The binder covers a patch of strands and loops, with the edge of one helix, on a DUF5615 domain-containing protein from the PVC group. This surface is rich in arginine and lysine, with a few tyrosines and nonpolar side chains among them.

Target sequence: MRFIIHGTTASPAIAEALLRHGHKVVSAEEAKIAPDGLPIEFFAACHKAQVDVLTTDAEMADAPFQTPVKFDRSLVFLQLAGGDIEQDDAVDRLFERYKRLTPGRMYTVTETRVKIRQLPGQS

Starting binder: MSEKEIKQELIEITEEIMKELNAVLVYLEKVFAPDGDFEGEPYWEVFAEIFGILDDILYELRQ

The two are predicted to dock like this:
């Protein structure tokens, strides 16, 4: 899968863990995403680029549920209190359980759980 | 048929298969988590993996 990583609290450990699991990391520049756009503009750009999203930002993860946006990819929300170690562990736990993520779903990863929710407009 | 026409037909067939498979996934999601949040179940995980493979096929066809 090809992931764009979002969030000011996102550790470089996330990219390293994704690469260990055979995934690719796409920069905002490669995906042609404006660095200061609205959350809905971010998801629309990711849809156009056909990239999956991993975020540490709860507001970004919530945006598709608050406002309609065309986004048929996977969304990962790391809902964690910690830094490098916890973020690395969360990515490992996710991809050890799920080798591929299902398009149109949000995976919320906490310290102990992986929760799955259908994104809006998937029916 | 031209190569372009063949690819387009394969895209449409694959999209229809994915539509049916998504209906299965939605059913399983409703059964196991009627409130919208679940951790996945063995059958859902198998069908979701198949869905992901089909999504990869679509990605290659659209290149």
């Amino acid at each position: 899968m090809r992931f764009i990583i979002h969030g000011t609290t996102a550790s470089p450990a996330i990219a390293e863990a994704l690469l260990r699991h055979g995934h690719k990391v796409v920069s905002a520049e490669e995906a042609k995403i404006a660095p200061d756009g609205l959350p809905i503009e971010f998801f629309a750009a990711c849809h156009k680029a056909q990239v999956d999203v991993l975020t540490t930002d709860a507001e970004m993860a919530d945006a598709p549920f608050q406002t309609p946006v065309k986004f048929d990819r996977s969304l990962v929300f790391l809902q964690l209190a910690g830094g490098d170690i916890e973020q690395d562990d969360a990515v490992d736990r996710l991809f050890e359980r799920y080798k591929r993520l299902t398009p149109g779903r949000m995976y919320t990863v906490t310290e102990t759980r992986v929760k799955i929710r259908q994104l809006p407009g998937q029916s | 048929m031209s190569e372009k026409e063949i690819k387009q037909e394969l895209i449409e067939i694959t999209e229809e298969i994915m539509k049916e498979l998504n209906a299965v996934l939605v059913y399983l999601e409703k059964v196991f988590a009627p409130d919208g949040d679940f951790e996945g179940e063995p059958y859902w995980e198998v069908f979701a993996e198949i869905f992901g493979i089909l999504d990869d096929i679509l990605y290659e066809l659209r290149q």

The binder is a 63-residue minibinder with two helices joined by a loop. Each variant applies one or more swaps to the best design so far and is compared with it. All structures here are predicted, and the outcomes come from scoring their interfaces, not from measurement.

## Variant 1

Leu25Ile + Glu39Gln + Ile53Leu + Asp55Glu touches both helices and the loop. Leu25 grazes target Thr102 and Arg105, and Ile53 rests on target Arg100. Glu39 and Asp55 form salt bridges with target Arg113 and Arg73, respectively.

The variant ranks lower, and its placement on the target is uncertain. Neutralizing one bridging acid and lengthening another may both hurt, but the four swaps cannot be separated.

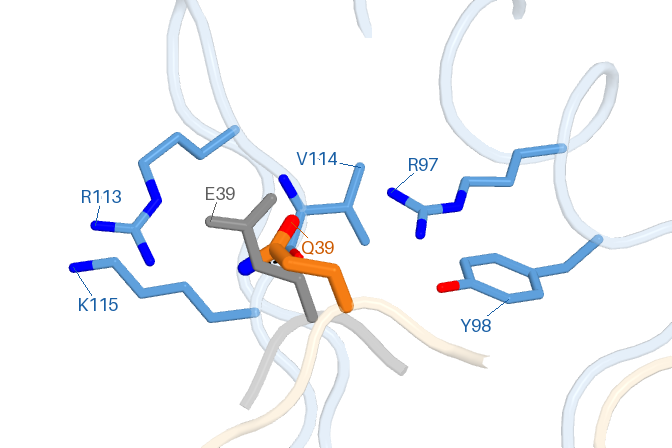
Glu39Gln near target Arg97, Arg113 and Lys115, with the old side chain gray, the new one orange and target residues blue. The close-ups each come from a single predicted structure, whose polar contacts are dashed; only those that persist from model to model count as bonds in the text.

## Variant 2

Phe38Tyr adds a hydroxyl to a loop residue that lies against target Ile116.

The ranking is essentially unchanged, so the starting design stays. No reliable pose emerges to show what the hydroxyl does.

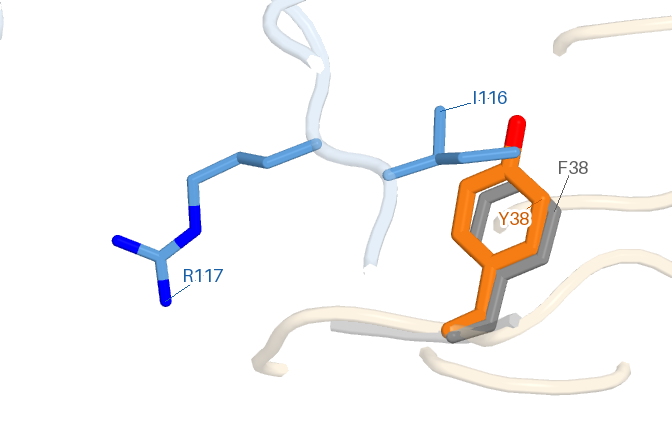
Phe38Tyr beside target Ile116 and Arg117.

## Variant 3

Phe38Leu + Glu39Gly + Pro42Gly + Tyr59Glu alters three contacting residues: Phe38 on target Ile116, Glu39 on target Arg113 and Tyr59 on target Arg2. Pro42, at the start of helix 2, has no stable partner.

This combination is inferior by the score and cannot be docked with confidence. Glycine at 39 cannot form a salt bridge, and two new glycines may loosen the loop region.

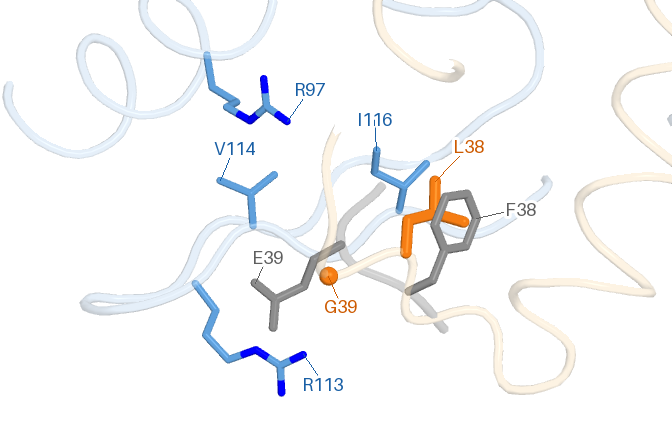
Glu39Gly and Phe38Leu with target Arg97, Arg113, Val114 and Ile116.

## Variant 4

In Ala33Ser + Gly40Asp + Trp44His, loop residue Ala33 has no lasting contact, and Gly40 only brushes target Arg97 and Tyr98. Trp44, in helix 2, leans on target Thr102 and Ile116.

The variant ranks about level and is not kept. Asp40 bridges to target Arg97 and binder Asp37 to target Arg117, while His44 keeps only the Ile116 contact. Gains and losses may cancel.

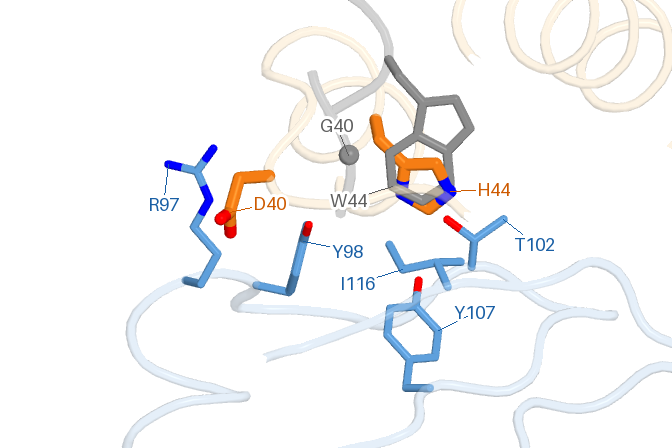
Trp44His and Gly40Asp among target Arg97, Tyr98, Thr102 and Ile116.

## Variant 5

Asp37Ser + Glu45Tyr + Ala48Thr + Ile53Val falls mostly in helix 2. Glu45 pairs with target Arg97 and lies against Tyr98, and Ile53 meets target Arg100. Asp37 and Ala48 lightly touch target Ile116 and Thr102, respectively.

It ranks lower, with no dependable pose. Removing two acids beside a basic surface is a plausible cause, as is placing two beta-branched residues in a helix.

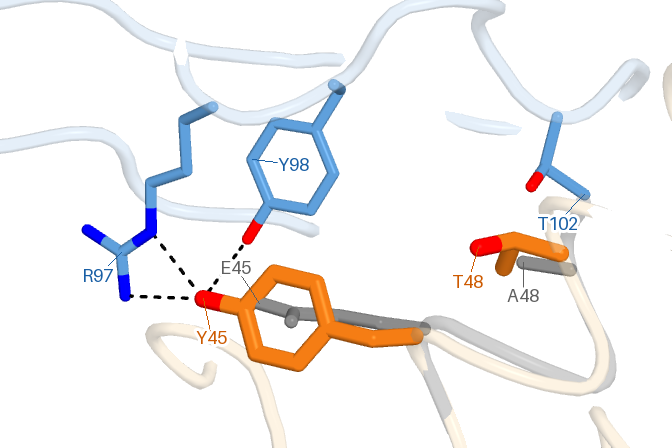
Glu45Tyr and Ala48Thr facing target Arg97, Tyr98 and Thr102.

## Variant 6

Glu29Arg reverses the charge of a helix 1 residue that forms a salt bridge with target Arg105.

The score puts it below the starting design, and the pose is unresolved. An attractive pair probably becomes a repulsive one.

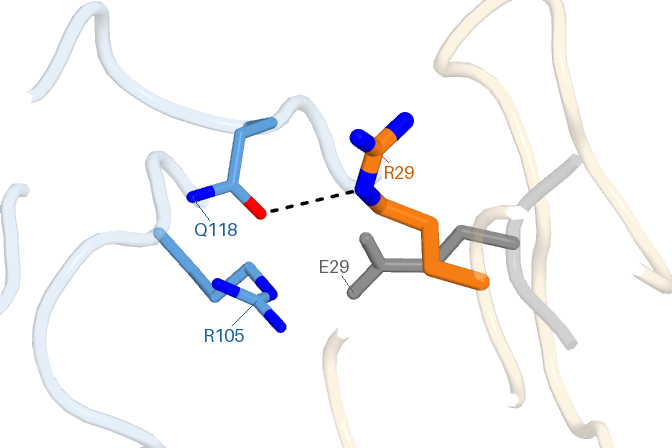
Glu29Arg next to target Arg105 and Gln118.

## Variant 7

Glu29Lys puts a slimmer basic side chain in place of the same partner of target Arg105.

This too ranks lower and has no trustworthy placement. Two different bases giving the same result suggests that charge matters here more than shape.

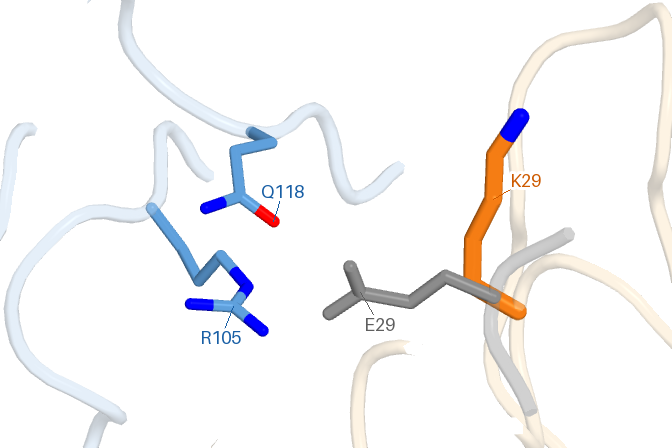
Glu29Lys next to target Arg105 and Gln118.

## Variant 8

Met18Lys + Phe38Leu + Pro42Gly changes only one residue with a steady contact, Phe38 on target Ile116. Met18 in helix 1 and Pro42 have none.

The variant ranks higher and becomes the best design so far. Leu38 still meets target Ile116, and their backbones now share a hydrogen bond. Binder Leu25, Glu29 and Ala48 gain contacts with target Arg105, Gln118 and Thr102, respectively, while Trp44 loses its packing. The smaller leucine may let the loop settle against the target strand, although no swap is isolated. Lys18 sits near the like-charged target Arg73, which is unlikely to help.

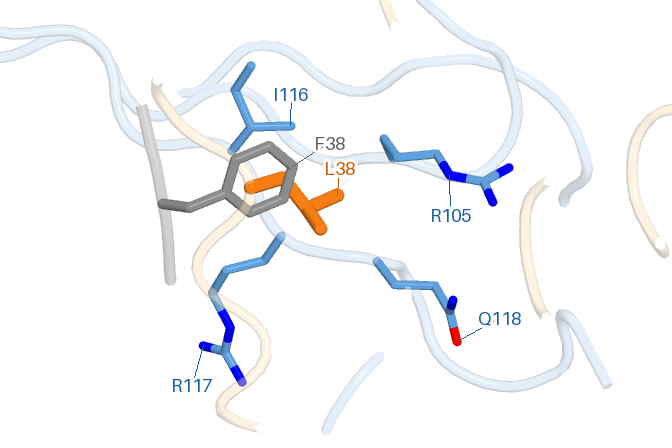
Phe38Leu with target Arg105, Ile116, Arg117 and Gln118.

## Variant 9

Asp55Thr replaces the helix 2 acid that pairs with target Arg73.

The result is inferior by the score, and its pose is unreliable. Threonine cannot supply the charge and suits helices poorly, so either effect could contribute.

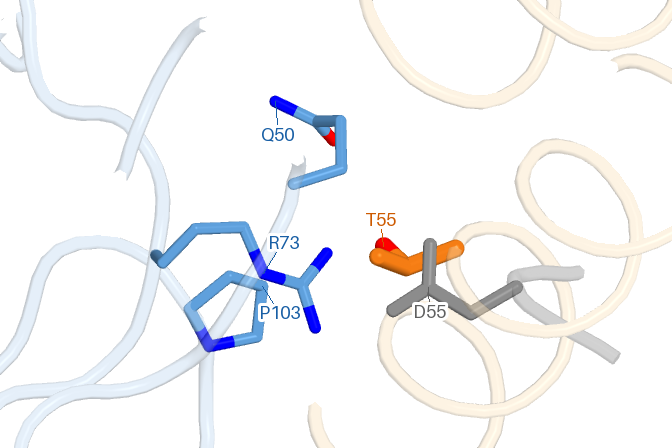
Asp55Thr, overlaid on the earlier design's pose, near target Gln50, Arg73 and Pro103.

## Variant 10

Gly52Trp puts the largest side chain at a helix 2 position whose backbone hydrogen-bonds to target Arg100.

It ranks far lower, and no convincing complex is predicted. Glycine probably allows a close approach that leaves no room for an indole ring.

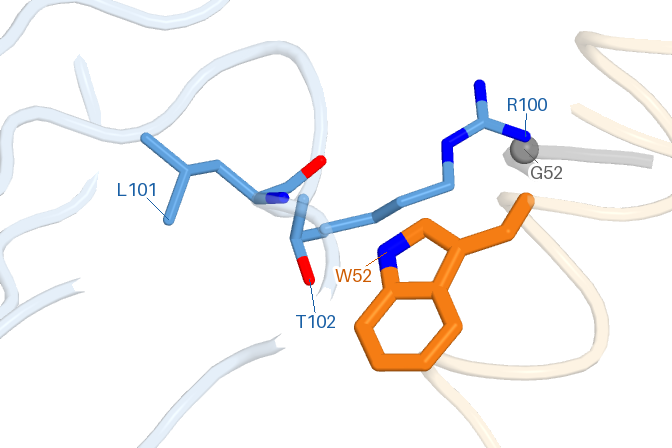
Gly52Trp against target Arg100, Leu101 and Thr102.

## Variant 11

Tyr59Glu, near the end of helix 2, exchanges a ring lying on target Arg2 for an acid.

This swap ranks far higher and is carried forward. Glu59 itself has no steady partner, so direct contacts do not explain the gain, though extra negative charge may suit the basic surface. Elsewhere, binder Glu39 meets target Ile116, and binder Tyr43 reaches target Tyr98 and Tyr107. All of variant 3's swaps except Glu39Gly have now appeared in improved designs, which casts suspicion on that one.

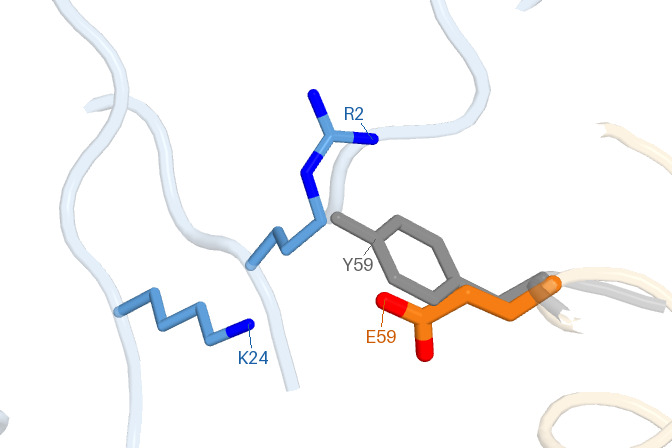
Tyr59Glu with target Arg2 and Lys24.

## Variant 12

Trp44Ile trims a large helix 2 side chain that by now has no consistent target contact.

The variant is superior by the score and takes over as the best design so far. The backbone of Ile44 hydrogen-bonds to target Thr102. Binder Glu39 trades its packing on target Ile116 for Val114 and a salt bridge with Arg97, and binder Tyr43 loses its contacts. Shedding bulk may let the helix sit closer.

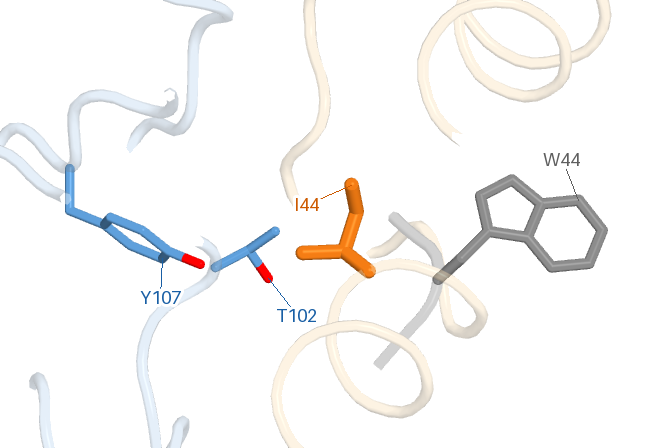
Trp44Ile near target Thr102 and Tyr107.

## Variant 13

Leu38Phe restores the original ring. Leu38 currently rests on target Ile116 and Arg117, with a backbone hydrogen bond to Ile116.

The reversal ranks lower, so leucine stays. Phe38 keeps those interactions and also reaches target Gln118, so lost contacts are not the explanation. The ring may simply fit less comfortably. This single swap supports a role for leucine in variant 8's gain.

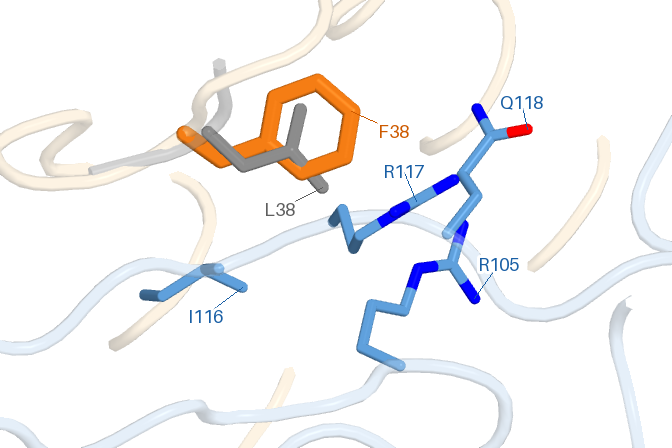
Leu38Phe with target Arg105, Ile116, Arg117 and Gln118.

## Variant 14

Thr14Ile + Glu41Phe + Glu45Tyr introduces three more hydrophobic side chains. Thr14 in helix 1 and Glu41 in the loop have no regular partners, and Glu45 now only skims target Arg97 and Tyr98.

The ranking barely moves, and the swaps are dropped. Tyr45 settles on target Tyr98, binder Ile44 on target Thr102 and Arg105, and binder Glu49 bridges to target Arg100. Losing two acids may offset these additions.

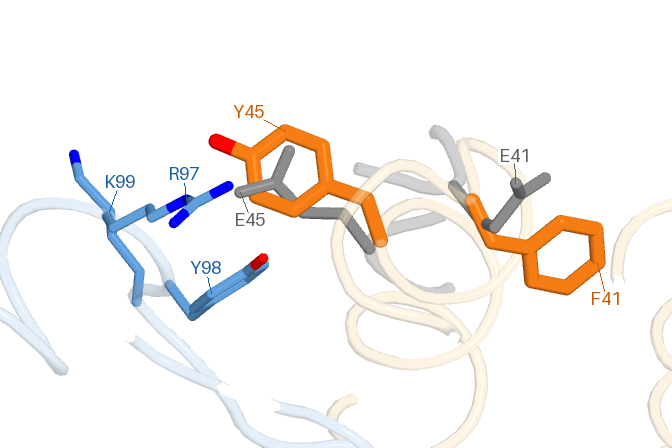
Glu45Tyr and Glu41Phe near target Arg97, Tyr98 and Lys99.

## Variant 15

Thr14Ile + Asp35Glu + Gly40Asp + Leu58Asn changes two loop residues and one in each helix. The backbone of Asp35 hydrogen-bonds to target Arg117, and Gly40 grazes target Arg97 and Tyr98. Thr14 and Leu58 have no stable target contact.

This set ranks higher, and all four swaps are kept. Glu35 retains the backbone bond, Asp40 bridges to target Arg97, and binder Asp37 bridges to target Arg117. Binder Glu39 exchanges its Arg97 salt bridge for backbone hydrogen bonds to target Arg97 and Tyr98. Better charge pairing along the loop is plausible, but Asp40 cannot take sole credit, since variant 4 made the same bridges without improving.

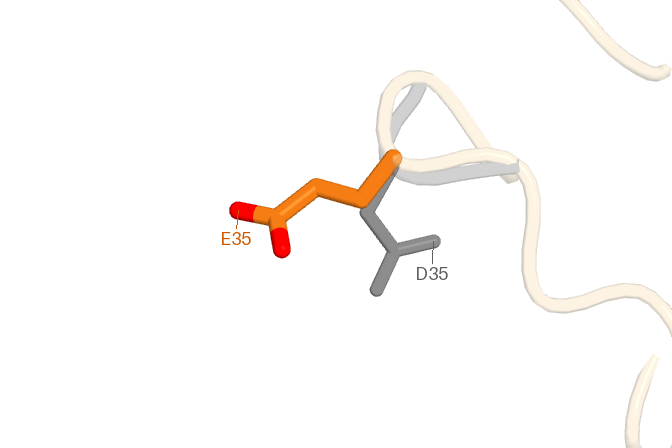
Asp35Glu, with no target residue close enough to be drawn.

## Variant 16

In Leu25Met + Glu29Gln + Leu38Phe, Leu25 lies on target Arg105, while Glu29 bridges to that arginine and hydrogen-bonds to target Gln118. Leu38 runs along target Ile116 to Gln118.

The variant is far inferior by the score, with no credible pose. Phenylalanine at 38 was already unfavorable alone, and removing the charge at 29 probably adds to the cost.

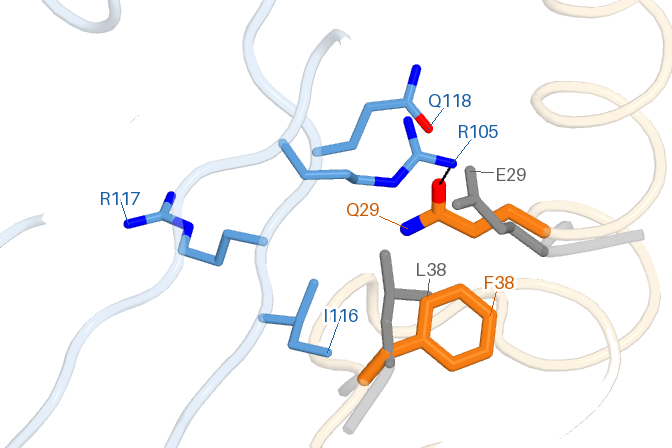
Leu38Phe and Glu29Gln with target Arg105, Ile116, Arg117 and Gln118.

## Variant 17

Asn22His + Glu29Asp + Glu39Lys changes three polar contacts. Asn22 in helix 1 hydrogen-bonds to target Arg105 and Gln122, and Glu29 engages target Arg105 and Gln118. Glu39 bridges to target Arg113 and also contacts Arg97, Tyr98, Lys115 and Ile116.

It ranks far lower, and the binder cannot be placed reliably. Lys39 would face several positive charges, and the shorter Asp29 may fall short of its partners, though neither is tested alone.

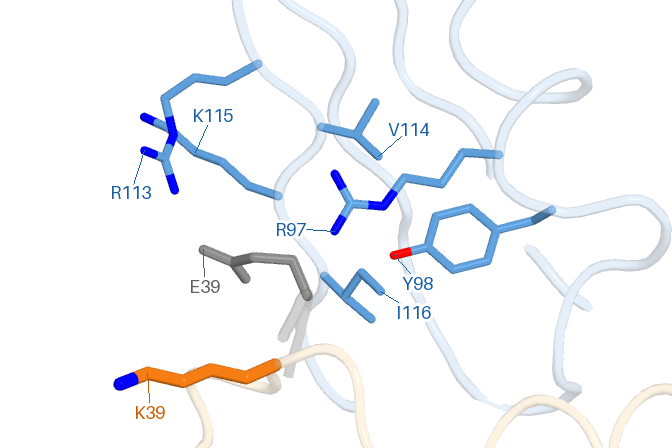
Glu39Lys among target Arg97, Arg113, Lys115 and Ile116.

## What the target wants

The best design overall is variant 15, which ranks far higher than the start and has a confidently predicted interface. It carries Thr14Ile + Met18Lys + Asp35Glu + Phe38Leu + Gly40Asp + Pro42Gly + Trp44Ile + Leu58Asn + Tyr59Glu.

Final binder: MSEKEIKQELIEIIEEIKKELNAVLVYLEKVFAPEGDLEDEGYIEVFAEIFGILDDINEELRQ

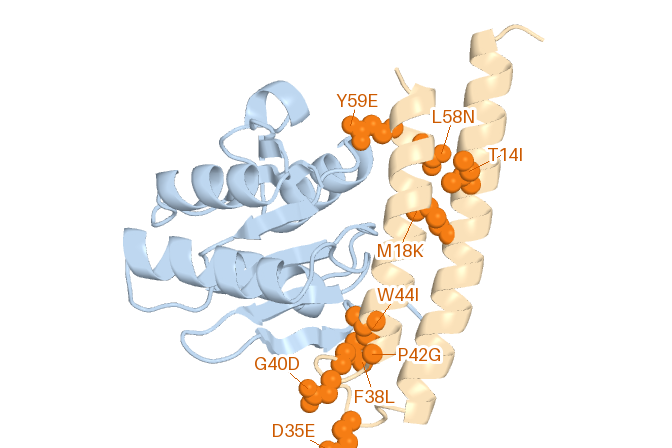
The final complex, with the target pale blue, the binder pale orange and side chains that differ from the start as orange spheres.

The predictions favor acids facing the target's basic residues. Binder Glu29 pairs with target Arg105, Asp37 with Arg117, Glu39 with Arg113, Asp40 with Arg97, Asp55 with Arg73, Asp56 with Arg100 and, in this last structure, Glu59 with Lys24. Single swaps support the acids at 29, 55 and 59, while evidence for the others is indirect.

Between these charges, the models favor modest side chains that let the backbone approach: leucine at binder position 38 along target Ile116, isoleucine at 44 by target Thr102, and glycine at 52 by target Arg100. Binder Asn22 and Leu25 hold target Arg105, and Ala48 and Phe51 cover the target loop from Arg100 to Pro103.

The changes to avoid, by these predictions, are a base at 29, removal of the acid at 55 and probably at 39, a bulky residue at 52, and a return to aromatic rings at 38, 44 or 59. Extra contacts alone do not ensure stronger predicted binding.